# Designing a minibinder for CriR

The target is CriR, a transcriptional regulator from Enterobacterales; the sequence shown may be just one domain. The site consists of largely hydrophobic strands flanked by helices, with several acidic residues at its rim.

Target sequence: MTEPLTLLIVEDETLLAEMHAEYIRHIPGFKQIWLAGNLAQARMMIDRFKPGLILLDNYLPDGKGITLLHELMQSRYPGGVVFTTAASDMETVAEAVT

Starting binder, 79 residues: QKLRRIRVKLEDGSVVSGYVLVPREGNQIIVLLFDPRYKISKKSFLLLVTAAVQIFLREREGRRDEREEIIIERKELFN

Predicted starting complex, target first:
């Protein structure tokens, strides 16, 4: 049995972030869900809360989520990431995650 | 590193589809891709993201799905 996780949702549309949290709260295994509306806030909350899973949108008011994804990869962050973006970004994202 | 189809089957028989890139072992990143040519409702987006979270959780438990098409029933999203 795996340890329960902290989830960080990075999404600038507050209602959508709350809806993600409500859907995911029904899944066993999450002990805490935090919301960040932009990259600056997300970086701060990752440092403070060390979430086990990050739900990361690419399109945020202060930049693209792929920059944070790169940072997490480079630092070998132990938590996981579910990254959402447009299919037109596929080659850029594939290069980033390999 | 291989693009795969993800589909969520709803109880009315309809299907919500997206694409996932699930890197190989040792990488805990799941990329969910949406085709902008297909308008997707917020509910459909929520379901696909929830399905991606389930893929992550299954991988974490050692339950890898290596099929080219990952199908998740709506009722499975919340197990």
């Amino acid at each position: 049995m795996t340890e329960p996780l902290t989830l960080l949702i990075v999404e600038d549309e507050t209602l959508l972030a709350e809806m993600h949290a409500e859907y995911i709260r029904h899944i066993p295994g999450f002990k805490q869900i935090w919301l960040a509306g932009n990259l600056a806030q997300a970086r701060m909350m990752i440092d403070r809360f060390k979430p086990g899973l990050i739900l990361l949108d690419n399109y945020l008011p202060d930049g693209k989520g792929i920059t944070l994804l790169h940072e997490l990869m480079q630092s070998r962050y132990p938590g996981g990431v579910v990254f959402t973006t447009a299919a037109s970004d596929m080659e850029t994202v594939a290069e980033a995650v390999t | 590193q291989k693009l795969r189809r993800i589909r969520v089957k709803l109880e009315d028989g309809s299907v919500v589809s997206g694409y996932v890139l699930v890197p190989r072992e040792g990488n805990q990143i799941i990329v969910l891709l949406f085709d902008p040519r297909y308008k997707i409702s917020k509910k459909s987006f929520l379901l696909l993201v929830t399905a991606a979270v389930q893929i992550f959780l299954r991988e974490r438990e050692g339950r890898r799905d290596e099929r080219e098409e990952i199908i998740i029933e709506r009722k499975e999203l919340f197990n």

All structures and outcomes here are computed predictions, untested by experiment. Each design makes swaps in the baseline, the best binder so far, and is compared with it.

## The first helix and neighboring strand

Q: In the binder, Lys42 forms a salt bridge with target Glu13, while Leu46, Val53 and Leu57 cover a target surface including Leu16, Ile24 and Phe30. What does Lys42Glu/Leu46Glu/Val53Ala/Leu57Lys do?

A: It ranks far worse. The binder shifts and the salt bridge disappears, although its Glu46 hydrogen-bonds to target His20. Charge reversal and poorer hydrophobic packing probably both contribute.

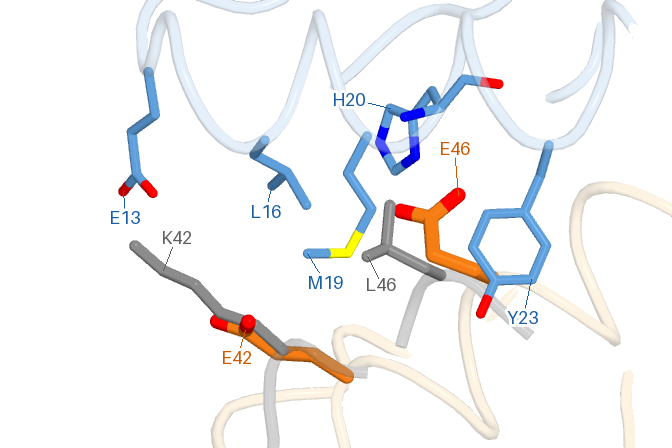
Leu46Glu and Lys42Glu near target Glu13 and His20, with old side chains gray, new ones orange and target residues blue. Each close-up shows one of several predicted models, with close polar atoms joined by dashes; some don't hold up in repeat predictions, and the text doesn't count them.

Q: Binder Ile30, Leu32 and Phe34 pair with the target backbone from Val81 to Ala87, and Leu46 lies against target Leu16, Met19, His20 and Tyr23. How does Ile30Tyr/Leu32Ile/Phe34Met/Leu46Met fare?

A: A weaker binder is expected. Strand pairing survives and Met46 keeps leucine's partners, but Met34 lacks the ring's contact with target Thr84, one possible cost.

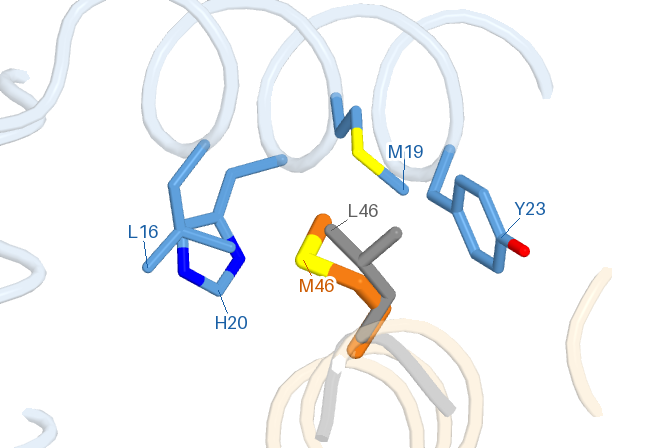
Leu46Met beside target Leu16, Met19, His20 and Tyr23.

Q: Binder Phe78 rests on target Tyr23 and His26, Gln54 grazes target Ile27, and Ile6 and Arg37 have no lasting partners. What follows from Ile6Val/Arg37Gly/Gln54Leu/Phe78Tyr?

A: The design is inferior by the score. Leu54 settles against target Ile27, but Tyr78 only brushes target His26, so lost aromatic packing may outweigh the gain.

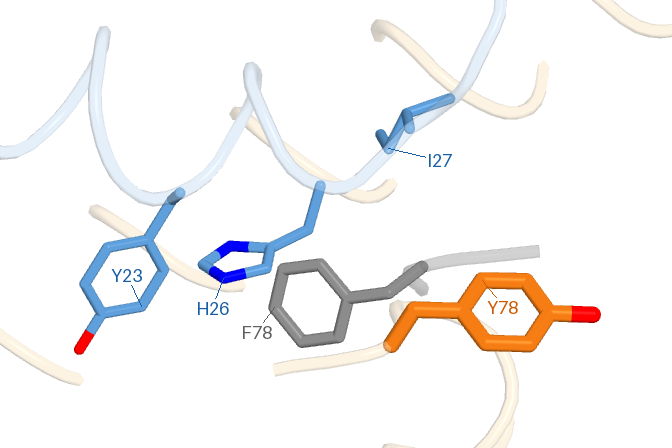
Phe78Tyr with target Tyr23, His26 and Ile27.

Q: What about Arg4Gln/Gln28Glu/Leu77Ile/Phe78Leu? Besides the same Phe78, it replaces the noncontacting Arg4, Gln28, backbone-paired with target Val81, and Leu77, which skims target Ile27.

A: It ranks worse. Glu28 keeps the pairing, but positions 77 and 78 leave the target and the bridge to target Glu13 goes. Leucine may be too small to replace the ring.

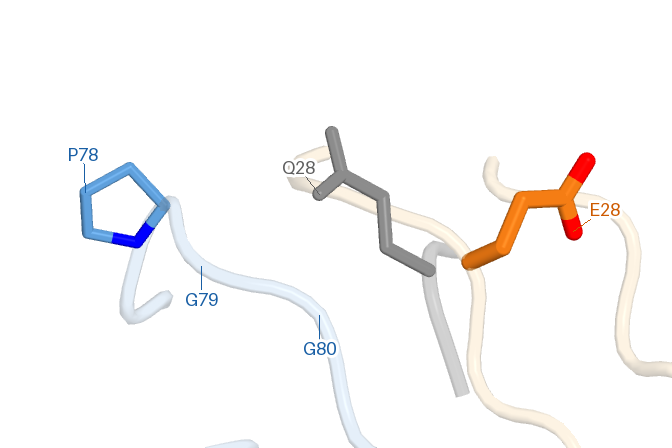
Gln28Glu near target Pro78, Gly79 and Gly80.

Q: Binder Leu3 touches target Met90, and Phe56 touches target Leu53 and Gly80. How does Leu3Ile/Ile30Phe/Phe56Leu/Phe78Val compare, changing these along with the strand-paired Ile30 and the ring at 78?

A: It is expected to bind more weakly. Leu56 adds target Val81 and Val82, but Ile3 and Val78 disengage, plausibly costing more.

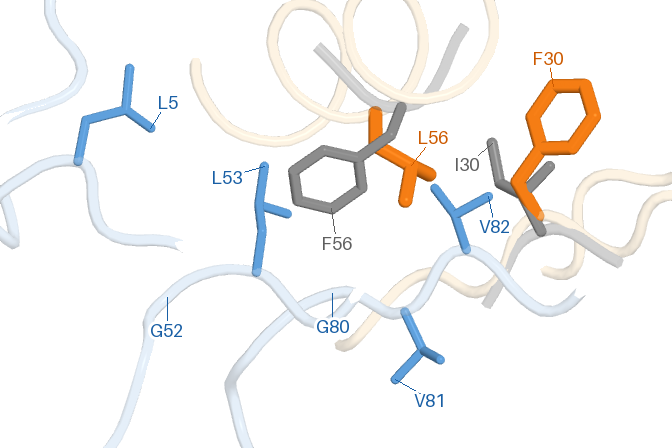
Phe56Leu and Ile30Phe around target Leu53, Val81 and Val82.

Q: Binder Ile6 lies outside the interface, while Leu46 faces the target helix from Leu16 to Tyr23. What happens with Ile6Leu/Leu46Pro?

A: This design ranks better and becomes the baseline. Pro46 retains the same partners, binder Phe34 gains target Ala86, and binder Gln28 bonds to the backbone of target Pro78. Proline can suit a helix's first turn, though neither swap is isolated.

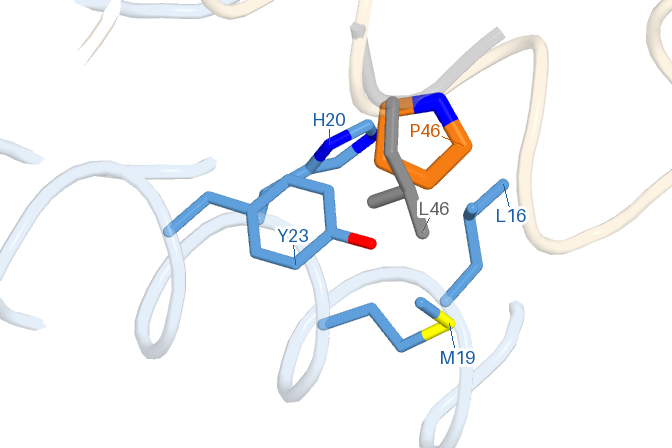
Leu46Pro facing target Leu16, Met19, His20 and Tyr23.

## The paired strands

Q: Binder Leu32 pairs with target Phe83 and Thr85, and Leu33 meets target Ala87 and Met90. What is the effect of Leu32Tyr/Leu33Tyr?

A: By the score, it is inferior. Pairing persists, and Tyr33 reaches target Val93 and bonds to the backbone of target Met90. Contacts with target Ile24 and Pro78 vanish, perhaps because bulkier rings disturb the fit elsewhere.

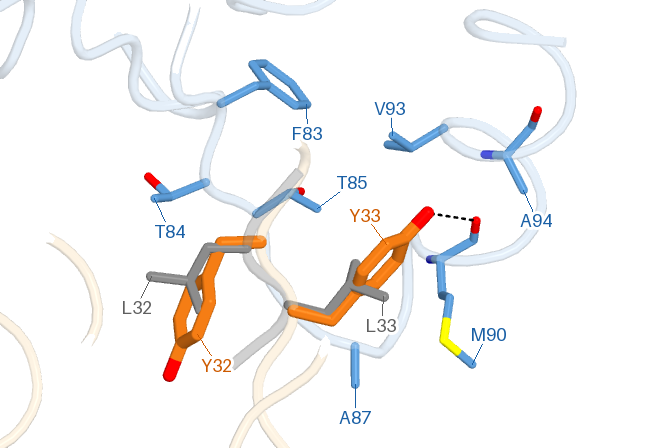
Leu33Tyr and Leu32Tyr near target Phe83, Thr85, Met90 and Val93.

Q: Binder Ile30 and Phe34 pair with the target strand, while Val49 and Phe56 cover target Leu55 and Leu53. Where does Ile30Pro/Phe34Tyr/Val49Ile/Phe56Asn rank?

A: It ranks worse. Tyr34 gains a hydrogen bond to target Asp57, but pairing with target Val81 is lost, probably in part because proline has no backbone NH to donate.

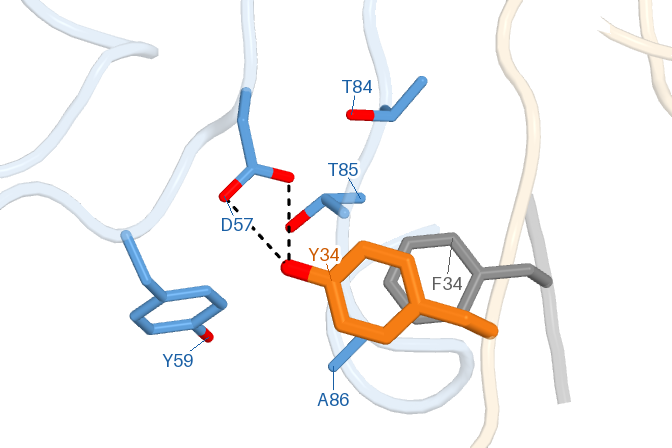
Phe34Tyr beside target Asp57, Thr84 and Ala86.

## The outer surface and rim

Q: Arg4Gln/Ile40Glu/Ser44Asp/Glu73Pro changes binder residues that have no lasting target contact. How does it fare?

A: It is superior by the score, and all four swaps enter the baseline. The contacts offer no explanation. Aspartate near a helix's start can stabilize it, so an effect on the binder's fold is conceivable.

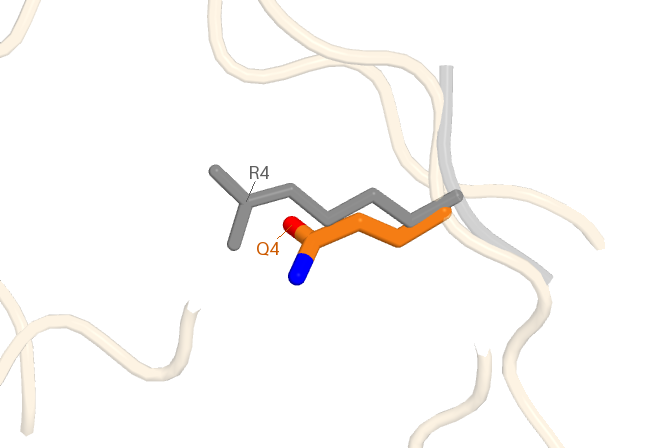
Arg4Gln, with no target residue close enough to draw.

Q: Binder Gln1 leans on target Thr98. What does Gln1Leu change?

A: The ranking is about the same, so the baseline stays. Leu1 also reaches target Ala94, but extra packing at a chain end may count for little.

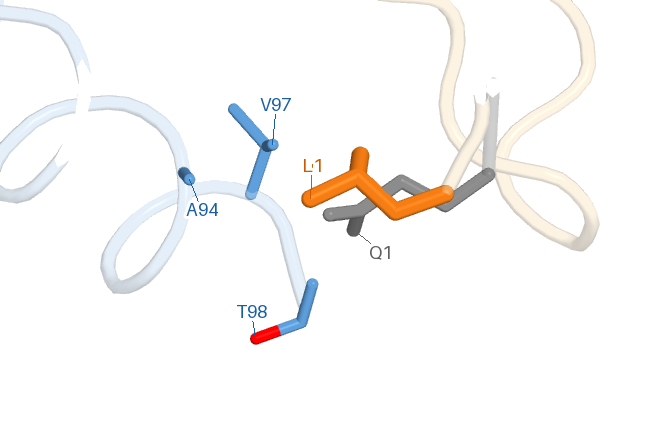
Gln1Leu near target Ala94, Val97 and Thr98.

Q: Binder Lys42 bridges to target Glu13, and Arg60 hydrogen-bonds to target Thr2 and Glu3. What comes of Lys42Arg/Arg60Thr?

A: It ranks roughly level and is not kept. Arg42 preserves the salt bridge, while Thr60 loses contact, suggesting that the bonds at position 60 are dispensable or their loss is offset.

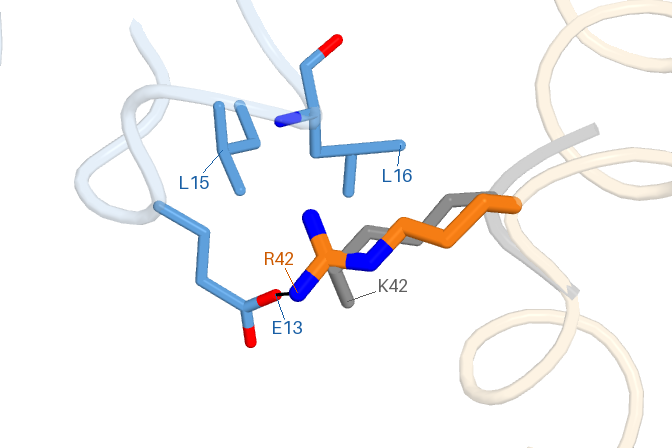
Lys42Arg with target Glu13, Leu15 and Leu16.

Q: And Lys42Tyr/Pro46Gln/Arg74Lys/Asn79Asp? It replaces that bridging lysine, the proline against the target helix, and two residues grazing target Tyr23, Ile27 and Pro28.

A: A far weaker binder is expected. Tyr42 offers target Glu13 a hydrogen bond without a charge, Gln46 loses target Leu16, and Lys74 and Asp79 make no lasting contact. Lost charge pairing and added polarity at 46 are plausible causes.

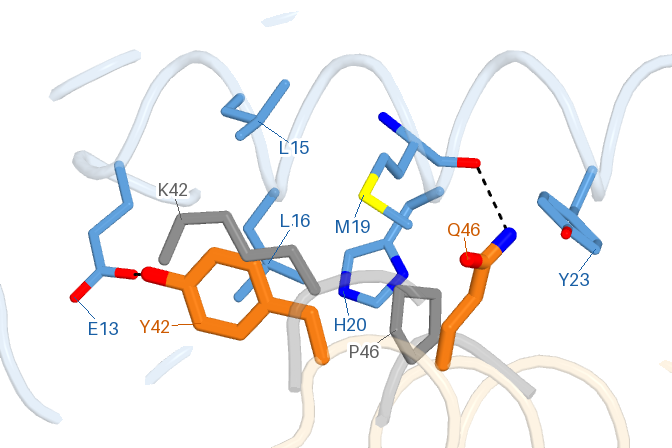
Pro46Gln and Lys42Tyr near target Glu13, Leu16 and Met19.

## The central hydrophobic face

Q: Binder Phe34 lies along target Thr84 to Ala87, and Ala52 just reaches target Val82. How does Phe34His/Ala52Trp compare?

A: It is far inferior by the score. His34 keeps only target Ala86, losing its backbone bonds, and Trp52 finds no stable partner. Tryptophan may be too large here, and histidine too polar.

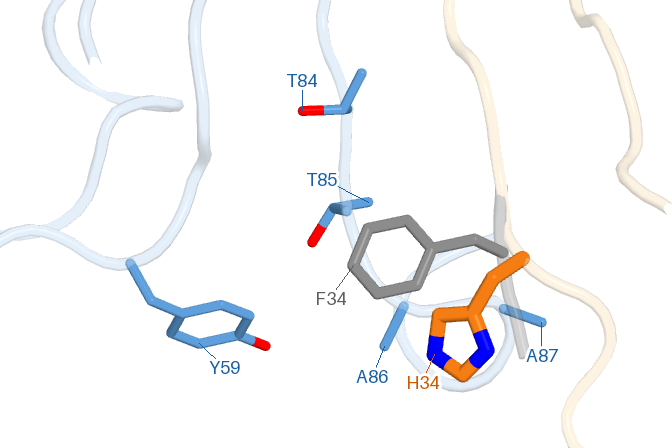
Phe34His alongside target Thr84, Thr85, Ala86 and Ala87.

Q: Binder Leu3 meets target Met90, Lys39 forms a salt bridge with target Asp57, and Leu47 and Phe78 both touch target Tyr23. What does Leu3Ile/Lys39Ile/Leu47Ile/Phe78Trp do?

A: The design ranks far worse. Ile47 only skims target Tyr23 and the other three lose contact, so the cost is probably shared.

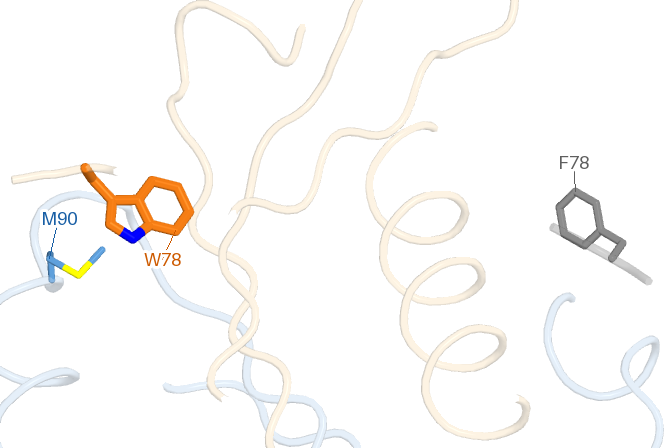
Phe78Trp and target Met90, with the old binder laid onto the new pose.

Q: Binder Arg24 has no regular partner, and Ala52 sits lightly against target Val82. What about Arg24Glu/Ala52Met?

A: It is expected to be a much weaker binder. Met52 packs against target Val82, while binder Leu3 loses target Met90. Crowding at 52 would fit the tryptophan result, but the charge reversal could also matter.

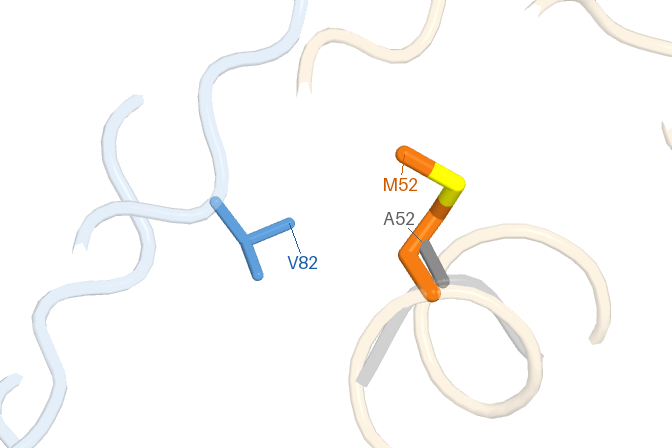
Ala52Met beside target Val82.

Q: Binder Leu47 and Leu57 rest on target Tyr23 and Phe30, respectively. How does Leu47Trp/Leu57Gly fare?

A: It ranks far worse. Both contacts disappear and the binder moves. Glycine removes a side chain and may loosen the helix, while tryptophan may not fit leucine's space.

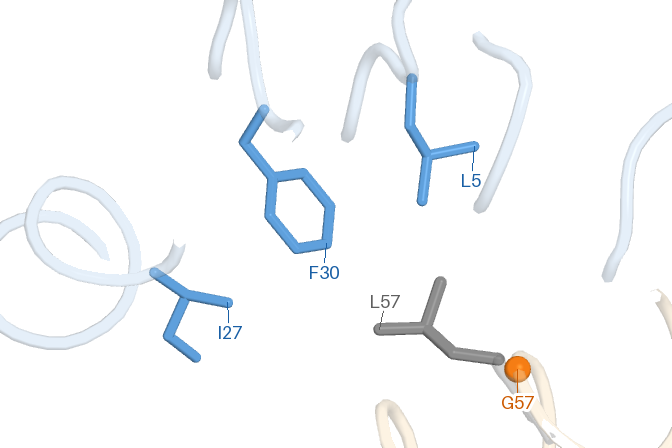
Leu57Gly near target Leu5, Ile27 and Phe30.

## The strands beside the target's C-terminal helix

Q: Binder Pro23, in the second strand, lies against target Val97. What happens with Pro23Val?

A: A stronger binder is expected, and it becomes the baseline. Val23 only brushes target Val97 and Thr98, but binder Tyr19 gains target Met90. The third strand also slips by one residue, now pairing through binder positions 29, 31, 33 and 35. Valine suits strands better than proline and may permit this rearrangement.

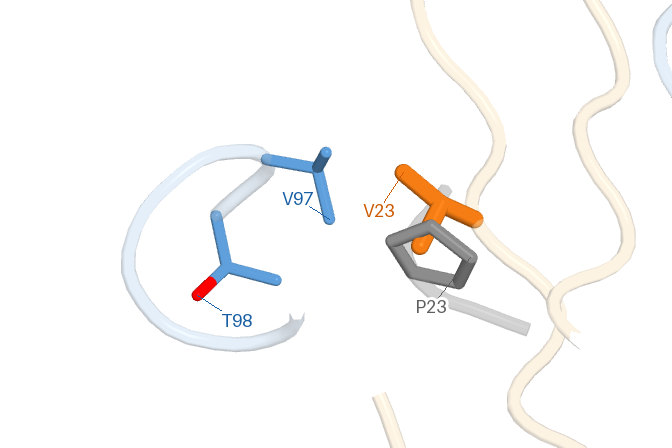
Pro23Val next to target Val97 and Thr98.

Q: Binder Leu33 now pairs with target Phe83 and Thr85, while Leu47 still touches target Tyr23. Where does Leu33Asn/Leu47Ile land?

A: By the score, it is far inferior. The binder repositions, Asn33 trades its pairing for a bond to the backbone of target Ala87, and Ile47 loses contact. Asparagine's weak strand preference and isoleucine's different branching may both contribute.

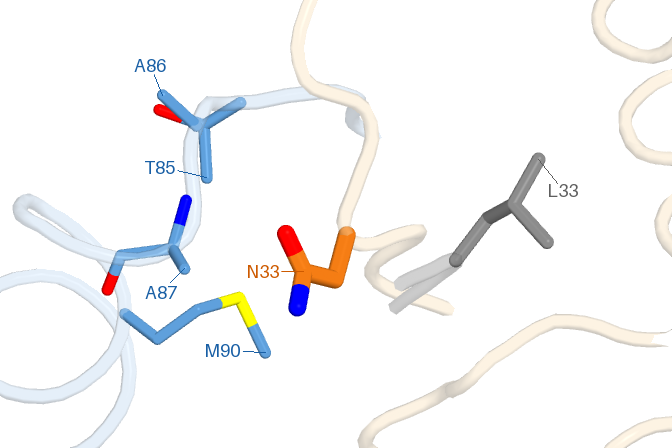
Leu33Asn near target Thr85, Ala87 and Met90, with the old binder laid onto the new pose.

## The whole interface

The best design carries Arg4Gln/Ile6Leu/Pro23Val/Ile40Glu/Ser44Asp/Leu46Pro/Glu73Pro. It ranks far better than the start, and its interface is predicted with confidence.

Final sequence: QKLQRLRVKLEDGSVVSGYVLVVREGNQIIVLLFDPRYKESKKDFPLLVTAAVQIFLREREGRRDEREEIIIPRKELFN

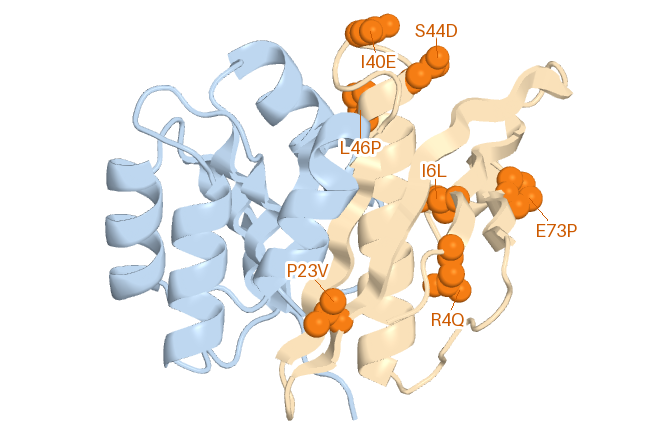
The final complex, with the target pale blue, the binder pale orange and side chains that differ from the start as orange spheres.

The predictions favor a binder strand paired along target Val81 to Ala87, with hydrophobic side chains at binder positions 30 to 34 and valine nearby at 23. On the binder's helix, they favor nonpolar Phe45, Pro46, Leu47, Val49, Val53, Phe56 and Leu57, and probably a small residue at 52. At the rim, they favor phenylalanine at 78 against target Tyr23 and His26, and positive charges at 39 and 42 facing target Glu11, Asp57 and Glu13.

They disfavor designs that interrupt strand pairing, remove those charges, enlarge position 52 or put polar residues on the helix's contact face, although these lessons come from grouped swaps. Extra contacts alone do not ensure stronger predicted binding.